# Fitting a minibinder to a CopG family protein

A tryptophan on one of the target's helices, with aspartates close by, is the landmark of this site. The target is a ribbon-helix-helix protein of the CopG family, from the Terrabacteria group, and the site also takes in a short loop and an alanine-rich C-terminal helix.

Target sequence: MDRKSQAPVSTRYPSDTLKRLDRRARTEGHSRSMLIQRYVAEGIEMDEHPGIVFRSGPAGRRPGLVSGADVWEVVAVHRSFDDIERTADWLDQSASAIEAALRYYEAHRAEIDEWIQRNEEAAEAAERVARAQQAAS

Starting minibinder, 81 residues: RRRRRLRENTELFLRIIRVLASSGESPEDAFYIFKLLFYRFFPDVFDNRREKRSRFQRFLEQFIEALRNNGFGDFPRRFLR

In silico complex, binder last:
Amino acid sequence: MDRKSQAPVSTRYPSDTLKRLDRRARTEGHSRSMLIQRYVAEGIEMDEHPGIVFRSGPAGRRPGLVSGADVWEVVAVHRSFDDIERTADWLDQSASAIEAALRYYEAHRAEIDEWIQRNEEAAEAAERVARAQQAAS
Amino acid sequence: RRRRRLRENTELFLRIIRVLASSGESPEDAFYIFKLLFYRFFPDVFDNRREKRSRFQRFLEQFIEALRNNGFGDFPRRFLR
Repeated sequence: MDRKSQAPVSTRYPSDTLKRLDRRARTEGHSRSMLIQRYVAEGIEMDEHPGIVFRSGPAGRRPGLVSGADVWEVVAVHRSFDDIERTADWLDQSASAIEAALRYYEAHRAEIDEWIQRNEEAAEAAERVARAQQAAS
Repeated sequence: RRRRRLRENTELFLRIIRVLASSGESPEDAFYIFKLLFYRFFPDVFDNRREKRSRFQRFLEQFIEALRNNGFGDFPRRFLR
């Protein structure tokens, strides 16, 4: 546990900004503090990784391309092809978009590997049920 | 032998996407898993883009129907673009 970064930082915001933060925190079920930390971190990431955005979905907050493909999806497909152009063609993305996702992955391996693992486990669970149904027929 | 394996893979794949449609996953997450599974089951389509799109479209229609049968009738509109 790194305790050096836990010293508080006080910042003043326009009242409208705080109102919008509180409304979004209530809607998403998060604290104001958590949203501030998320938005600051994501703002830095988007400045360092042009073409990467962050989206919320039922499975959580995740990085993706503006065009709609998630970073974990790009990485998973690229692992199979080991070819940027084939990956781009499969996902209907530009090669530069694929490269941006792969650069994000290089900086965030553990995060993206966890996303890939979750989806692979869900796929394997569905396959096990399907195989059991097929055997019973 | 290749035709029998393709038929067996197709039957299993169709069962998996139906299980996936009923699994409690959101339709968006289920669609991403559908795409991952498609390329695992049919890797030979990478060398023929037209066959890939035709086979993908056929299975996508089956997946959308499975979602509809599980109460997600409004979801497929954004995948038709």

At the outset, binder helix 1 lies along the target's C-terminal helix, while helix 2, the loop after it and helix 3 gather around target W90. Every gain, loss and tie described here is a computational estimate, as is every structure; none is measured. Each candidate is made by editing the best design so far.

## Candidate 1: E8K

E8K reverses the charge of a helix 1 residue that only grazes target Q134. The variant is predicted to bind about as well as the starting design, which stays. Lysine is just as peripheral, and the loss of a salt bridge between binder E28 and target R62 has no evident cost.

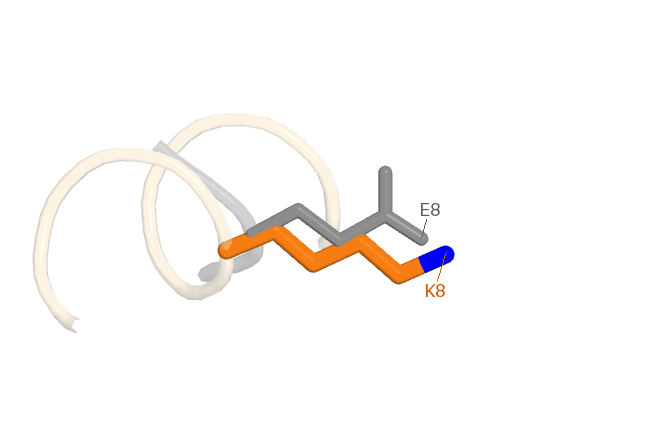
E8K, with the old side chain gray and the new one orange; target residues, blue in close-ups, are too distant to appear here. In every panel, a dashed line is a polar contact in that particular model; the text goes by what most predictions agree on, which may be fewer bonds.

## Candidate 2: Y32L/Y39L

Two helix 2 tyrosines become leucine: Y32 rests on target D70 and W72, and Y39 on target W90. Together the edits improve predicted binding, and both are carried forward. L32 keeps only W72, while L39 now reaches target V77, S80 and F81 as well as W90. Leucine probably fits this largely hydrophobic hollow better than a long, polar-tipped ring, though either edit could account for the gain.

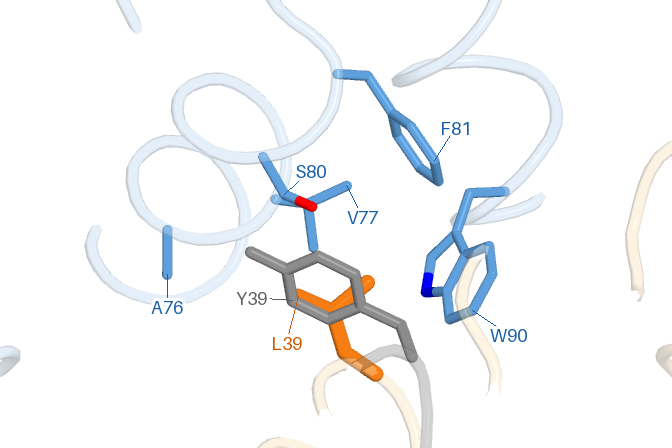
Y39L among target A76, V77, S80, F81 and W90.

## Candidate 3: L12V/D47Y

L12V shortens a helix 1 side chain lying against target R131, and D47Y replaces a loop aspartate with no lasting target contact. The calculations indicate that the pair strongly disfavors complex formation, so it is dropped. V12 still meets R131 and Y47 finds no partner, while binder V19 and I33 lose target A130 and A122, respectively. Valine's lower helix propensity may matter, but the contacts do not explain so large a loss.

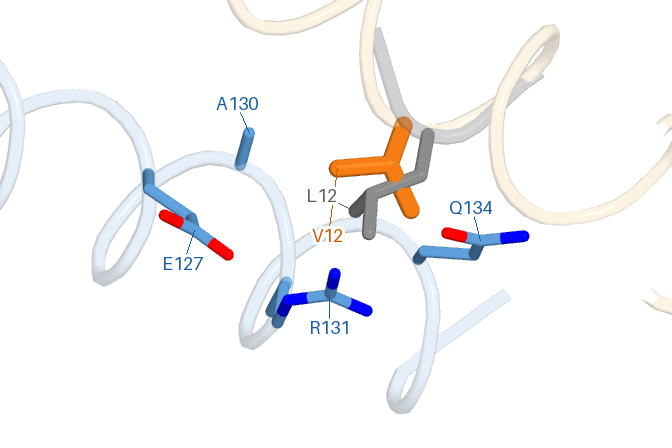
L12V beside target E127, A130, R131 and Q134.

## Candidate 4: F79M

F79M changes a helix 4 residue that has no regular contact with the target. Set against the best design so far, the variant is a stronger predicted binder and takes its place. Methionine does not engage the target either, so the interface offers no explanation; the effect may lie in the binder's own packing.

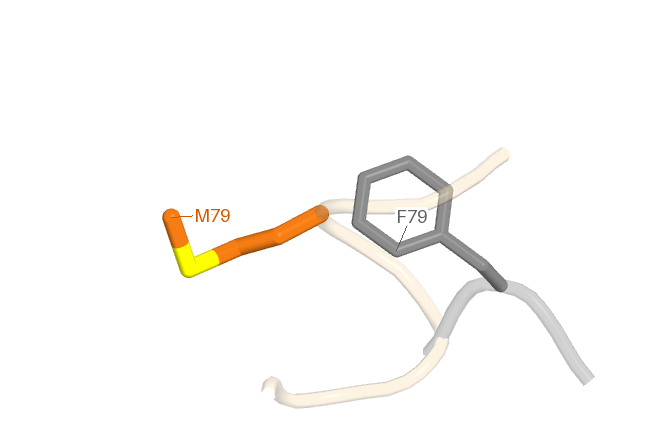
F79M, with the old binder laid onto the new pose and no target residue near enough to draw.

## Candidate 5: R49H/K52I

Both edits fall in helix 3, where R49 forms salt bridges with target D89 and D92, and K52 leans on target W90 and hydrogen-bonds to its backbone. Introducing them severely impairs predicted binding, and neither is kept. H49 manages only a hydrogen bond to D89, and I52 touches W90 without bonding to it. Removing two positive charges beside an acidic patch is the likely cost.

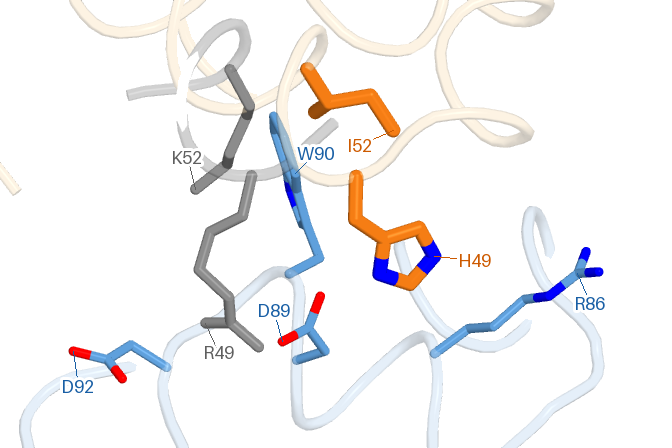
R49H/K52I with target R86, D89, W90 and D92.

## Candidate 6: I33M/F46H

I33M alters a helix 2 residue seated on target N119, A122 and A123; F46H alters a loop residue against target F81, R86, D89 and W90. Computed complex formation is much less favorable, and the pair is discarded. M33 hardly reaches the target, while H46 hydrogen-bonds to D89 but leaves W90. Lost nonpolar packing at either position could be responsible.

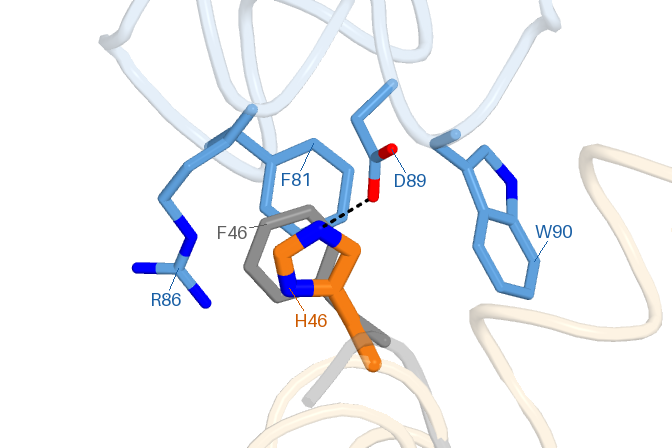
F46H with target F81, R86, D89 and W90.

## Candidate 7: I33W

I33W, on its own, puts tryptophan in that seat on target N119, A122 and A123. The variant is predicted to be a far weaker binder and is set aside. It cannot be placed reliably on the target, so there are no new contacts to interpret. Presumably the helices approach too closely over the alanines to admit an indole.

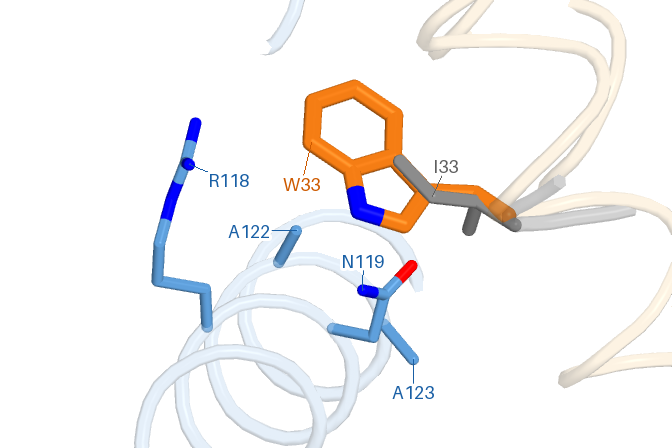
I33W near target R118, N119, A122 and A123.

## Candidate 8: I16V/F46V

Valine replaces both I16, which sits in helix 1 against target A126, E127 and A130, and the loop's F46, against target F81, R86, D89 and W90. The edits leave predicted binding essentially unchanged and are not adopted. V16 keeps the same partners and V46 retains F81 and W90, suggesting that smaller nonpolar side chains can do much the same job.

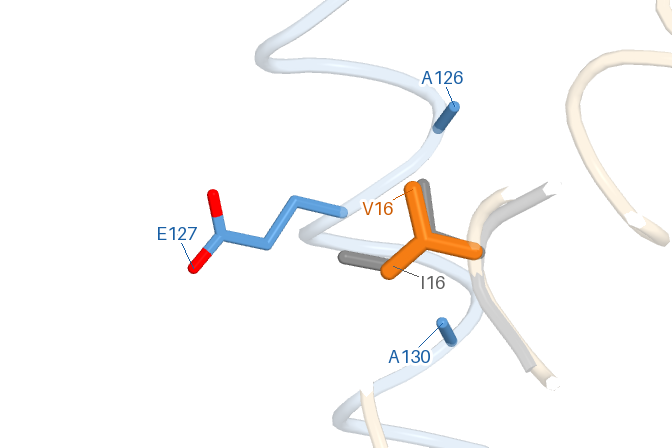
I16V against target A126, E127 and A130.

## Candidate 9: L12F/E28Q

L12F enlarges the side chain on target R131, and E28Q neutralizes a helix 2 residue touching target P58. By calculation, the pair heavily disfavors the complex, and it is dropped. F12 spreads across target E127, A130, R131 and Q134, but Q28 disengages, and binder K52 loses its hydrogen bond to target W90. The ring may shift the binder, or the charge at 28 may be missed.

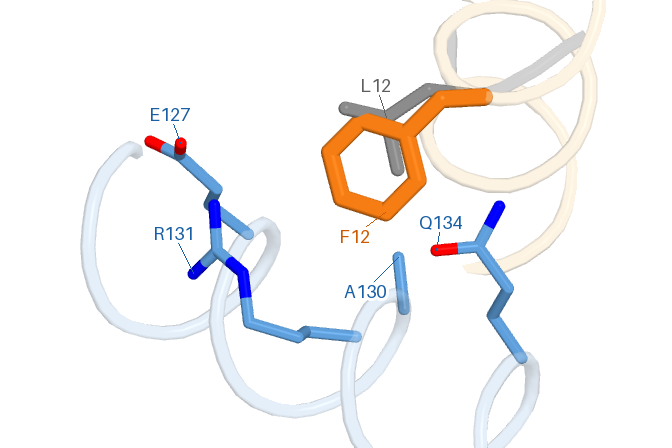
L12F with target E127, A130, R131 and Q134.

## Candidate 10: R15H/K52M

R15H changes a helix 1 residue lying on target A130 and Q134; K52M replaces the lysine bonded to the backbone of target W90. This variant is a weaker binder in the model and is not kept. H15 holds A130 and hydrogen-bonds to target Q133, while M52 loses steady contact. Methionine's side chain cannot donate a hydrogen bond, a plausible cost, although both edits remove positive charge.

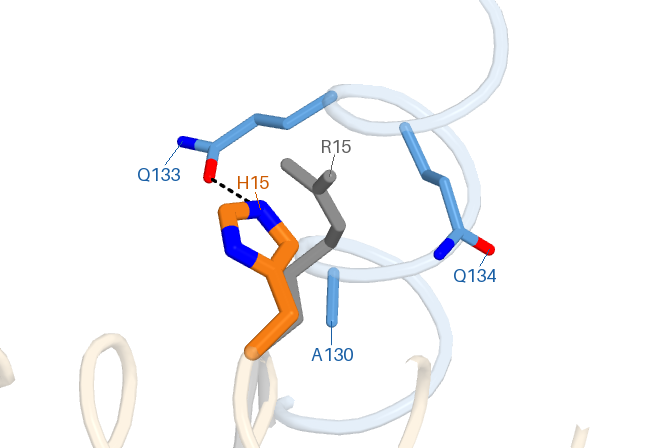
R15H beside target A130, Q133 and Q134.

## Candidate 11: I16V/K52R

I16V again trims the residue on target A126, E127 and A130, now with arginine replacing the lysine at target W90. In this binder the pair improves predicted binding, and both edits go forward. V16 keeps its partners. R52 rests on W90 and engages target D89 through a salt bridge and a backbone hydrogen bond, while binder R40 pairs with target E124. The guanidinium's reach is an attractive explanation, but neither edit is tested alone.

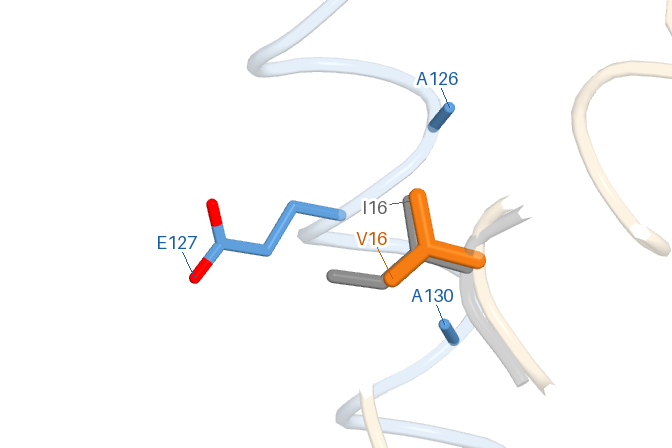
I16V with target A126, E127 and A130.

## Candidate 12: R15L

R15L replaces an arginine now lying along target A130, Q133 and Q134. The calculations indicate that it disfavors complex formation, so arginine stays. Leucine touches the same residues, leaving the loss unexplained by contacts; a long, charged side chain may simply suit these glutamine-rich surroundings better.

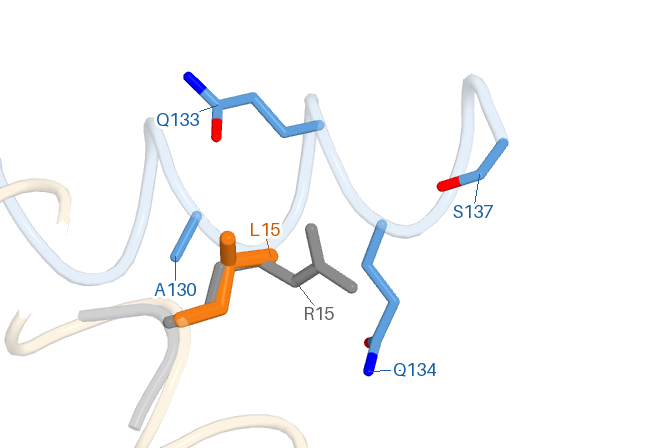
R15L near target A130, Q133, Q134 and S137.

## Candidate 13: L36Y

L36Y places a ring where helix 2 meets target N119 and E120. Against the best design so far, the variant is expected to bind far more weakly, and it is discarded. Y36 reaches target A76 and hydrogen-bonds to E120 but gives up N119, and binder D44 loses its salt bridge with target R86. The extra bulk probably disturbs the seating of helix 2.

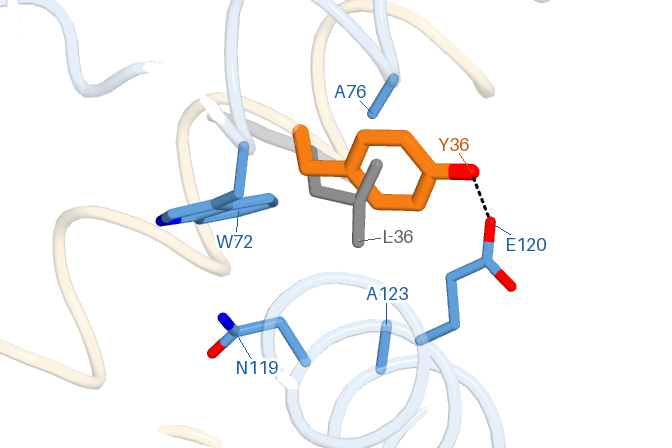
L36Y among target W72, A76, N119, E120 and A123.

## Candidate 14: F38M/L39E

These edits change helix 2 neighbors that both touch target W90, with L39 also meeting target V77, S80 and F81. They greatly impair modelled binding and are not retained. No trustworthy bound arrangement emerges. Burying a carboxylate in a hydrophobic hollow is the obvious suspect, though losing the F38 ring may contribute.

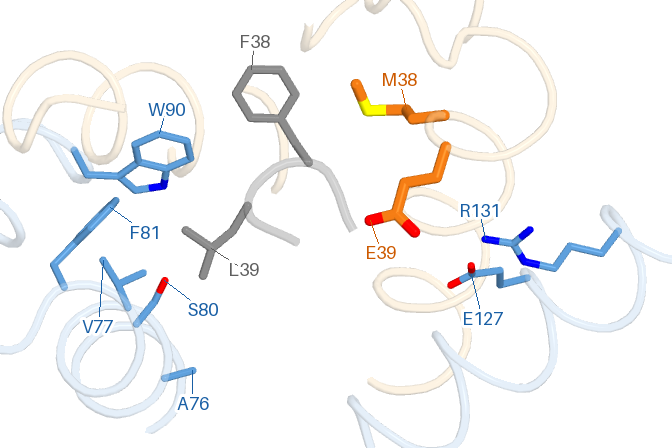
F38M/L39E laid onto the earlier design's pose, with target residues including V77, S80, F81 and W90.

## Candidate 15: E28K/I33F

E28K reverses the charge beside target P58, and I33F introduces a ring over target N119, A122 and A123. The computed complex is strongly disfavored, and the pair is dropped. Again the binder's placement is uncertain. Phenylalanine may crowd the alanines, as proposed for tryptophan, and lysine may be repelled by target R62.

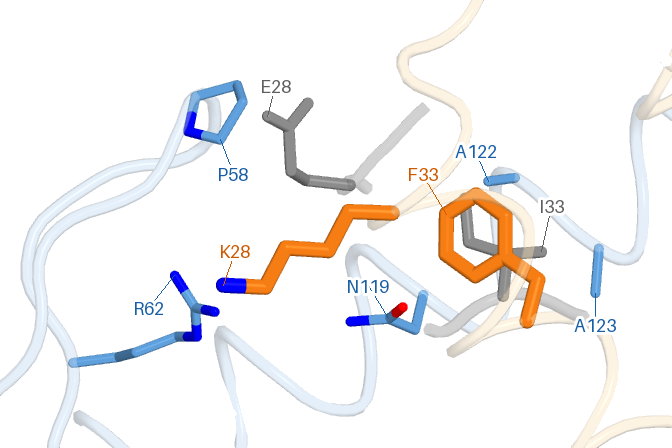
E28K/I33F with target P58, R62, N119, A122 and A123.

## Candidate 16: L37I

L37I moves the branch point of a helix 2 side chain resting on target A123. The variant is a weaker predicted binder, so leucine remains. I37 still touches A123, while binder R40 switches from target E124 to E127. The contacts give no clear cause, although β-branching may sit less comfortably in this helix.

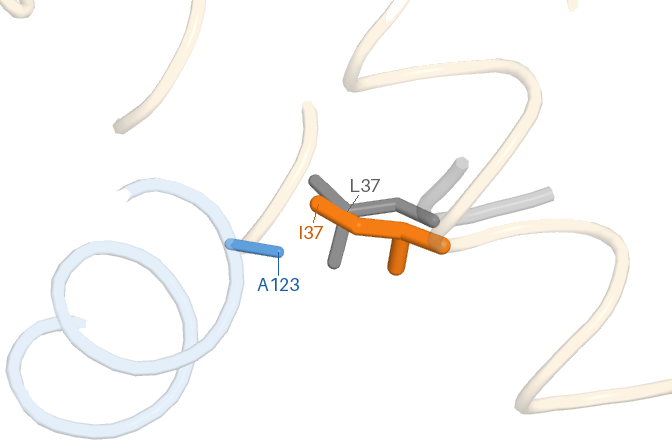
L37I against target A123.

## Candidate 17: D29S/P43G

D29S shortens a helix 2 residue that touches target A59 and hydrogen-bonds to its backbone. P43G removes a loop proline that skims target S80, F81 and W90. Together they improve predicted binding, and both are carried forward. S29 and G43 make only glancing contacts, but binder E28 now settles against target G57 and A59 and takes over the backbone hydrogen bond. That rearrangement, or a more flexible binder loop, could explain the gain.

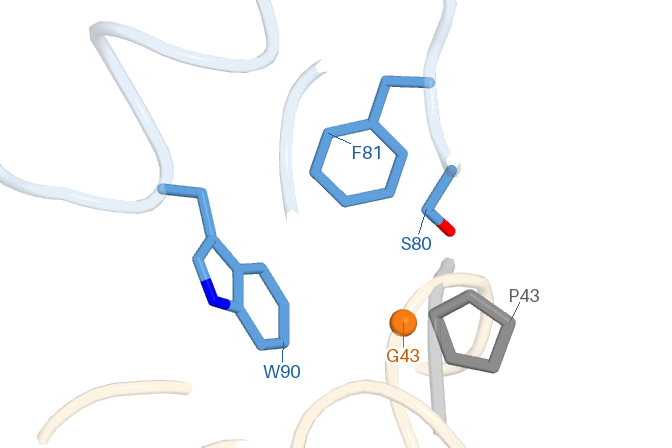
P43G near target S80, F81 and W90.

## Candidate 18: V19Q/R49K

V19Q puts a polar group where helix 1 meets target A126, V129 and A130, and R49K replaces the arginine paired with target D89 and D92. The calculations indicate a roughly neutral effect on complex formation, so the best design so far stands. Q19 keeps A126 and V129, and K49 preserves the salt bridges, suggesting that either basic residue can serve at 49.

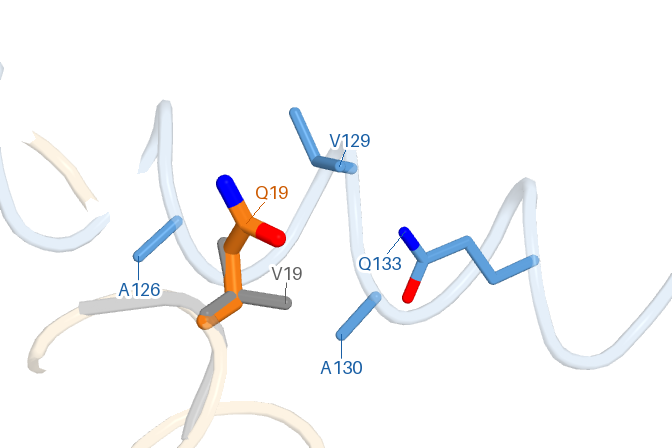
V19Q with target A126, V129, A130 and Q133.

## The best design

The overall best is candidate 17, carrying I16V/D29S/Y32L/Y39L/P43G/K52R/F79M. It is predicted to bind far better than the starting design, and its interface is modelled with confidence.

Final sequence: RRRRRLRENTELFLRVIRVLASSGESPESAFLIFKLLFLRFFGDVFDNRRERRSRFQRFLEQFIEALRNNGFGDFPRRMLR

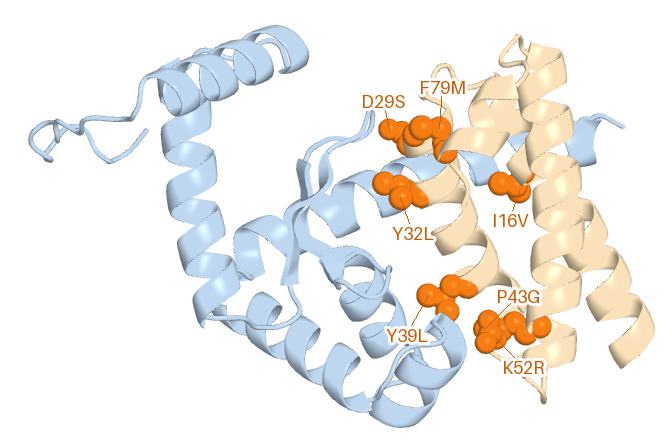
The whole final complex, with the target pale blue, the binder pale orange and side chains that differ from the start as orange spheres.

## What this target wants from a binder

The predictions favor a helix 2 face of medium-sized aliphatic side chains: binder L32 on target W72, binder I33, L36 and L37 along target N119 to A123, and binder L39 in the hollow formed by target V77, S80, F81 and W90, with binder F38 also against the tryptophan. On helix 1, valines at 16 and 19 suffice to cover target A126 and A130, while leucine at 12 and arginine at 15 fare best among the variants tried.

Around this core, they favor complementary charges. Arginine or lysine at binder 49 and arginine at 52 suit target D89, D92 and the W90 backbone, and glutamate at 28 suits the target's A59 backbone and R62. Binder S29, G43 and M79 also accompany predicted gains despite little or no direct contact.

The predictions argue against aromatic rings at binder 33 or 36, isoleucine at 37 and leucine at 15. Less certainly, since the evidence comes from paired edits, they also argue against an acid at 39 and against losing the charges at 28, 49 and 52.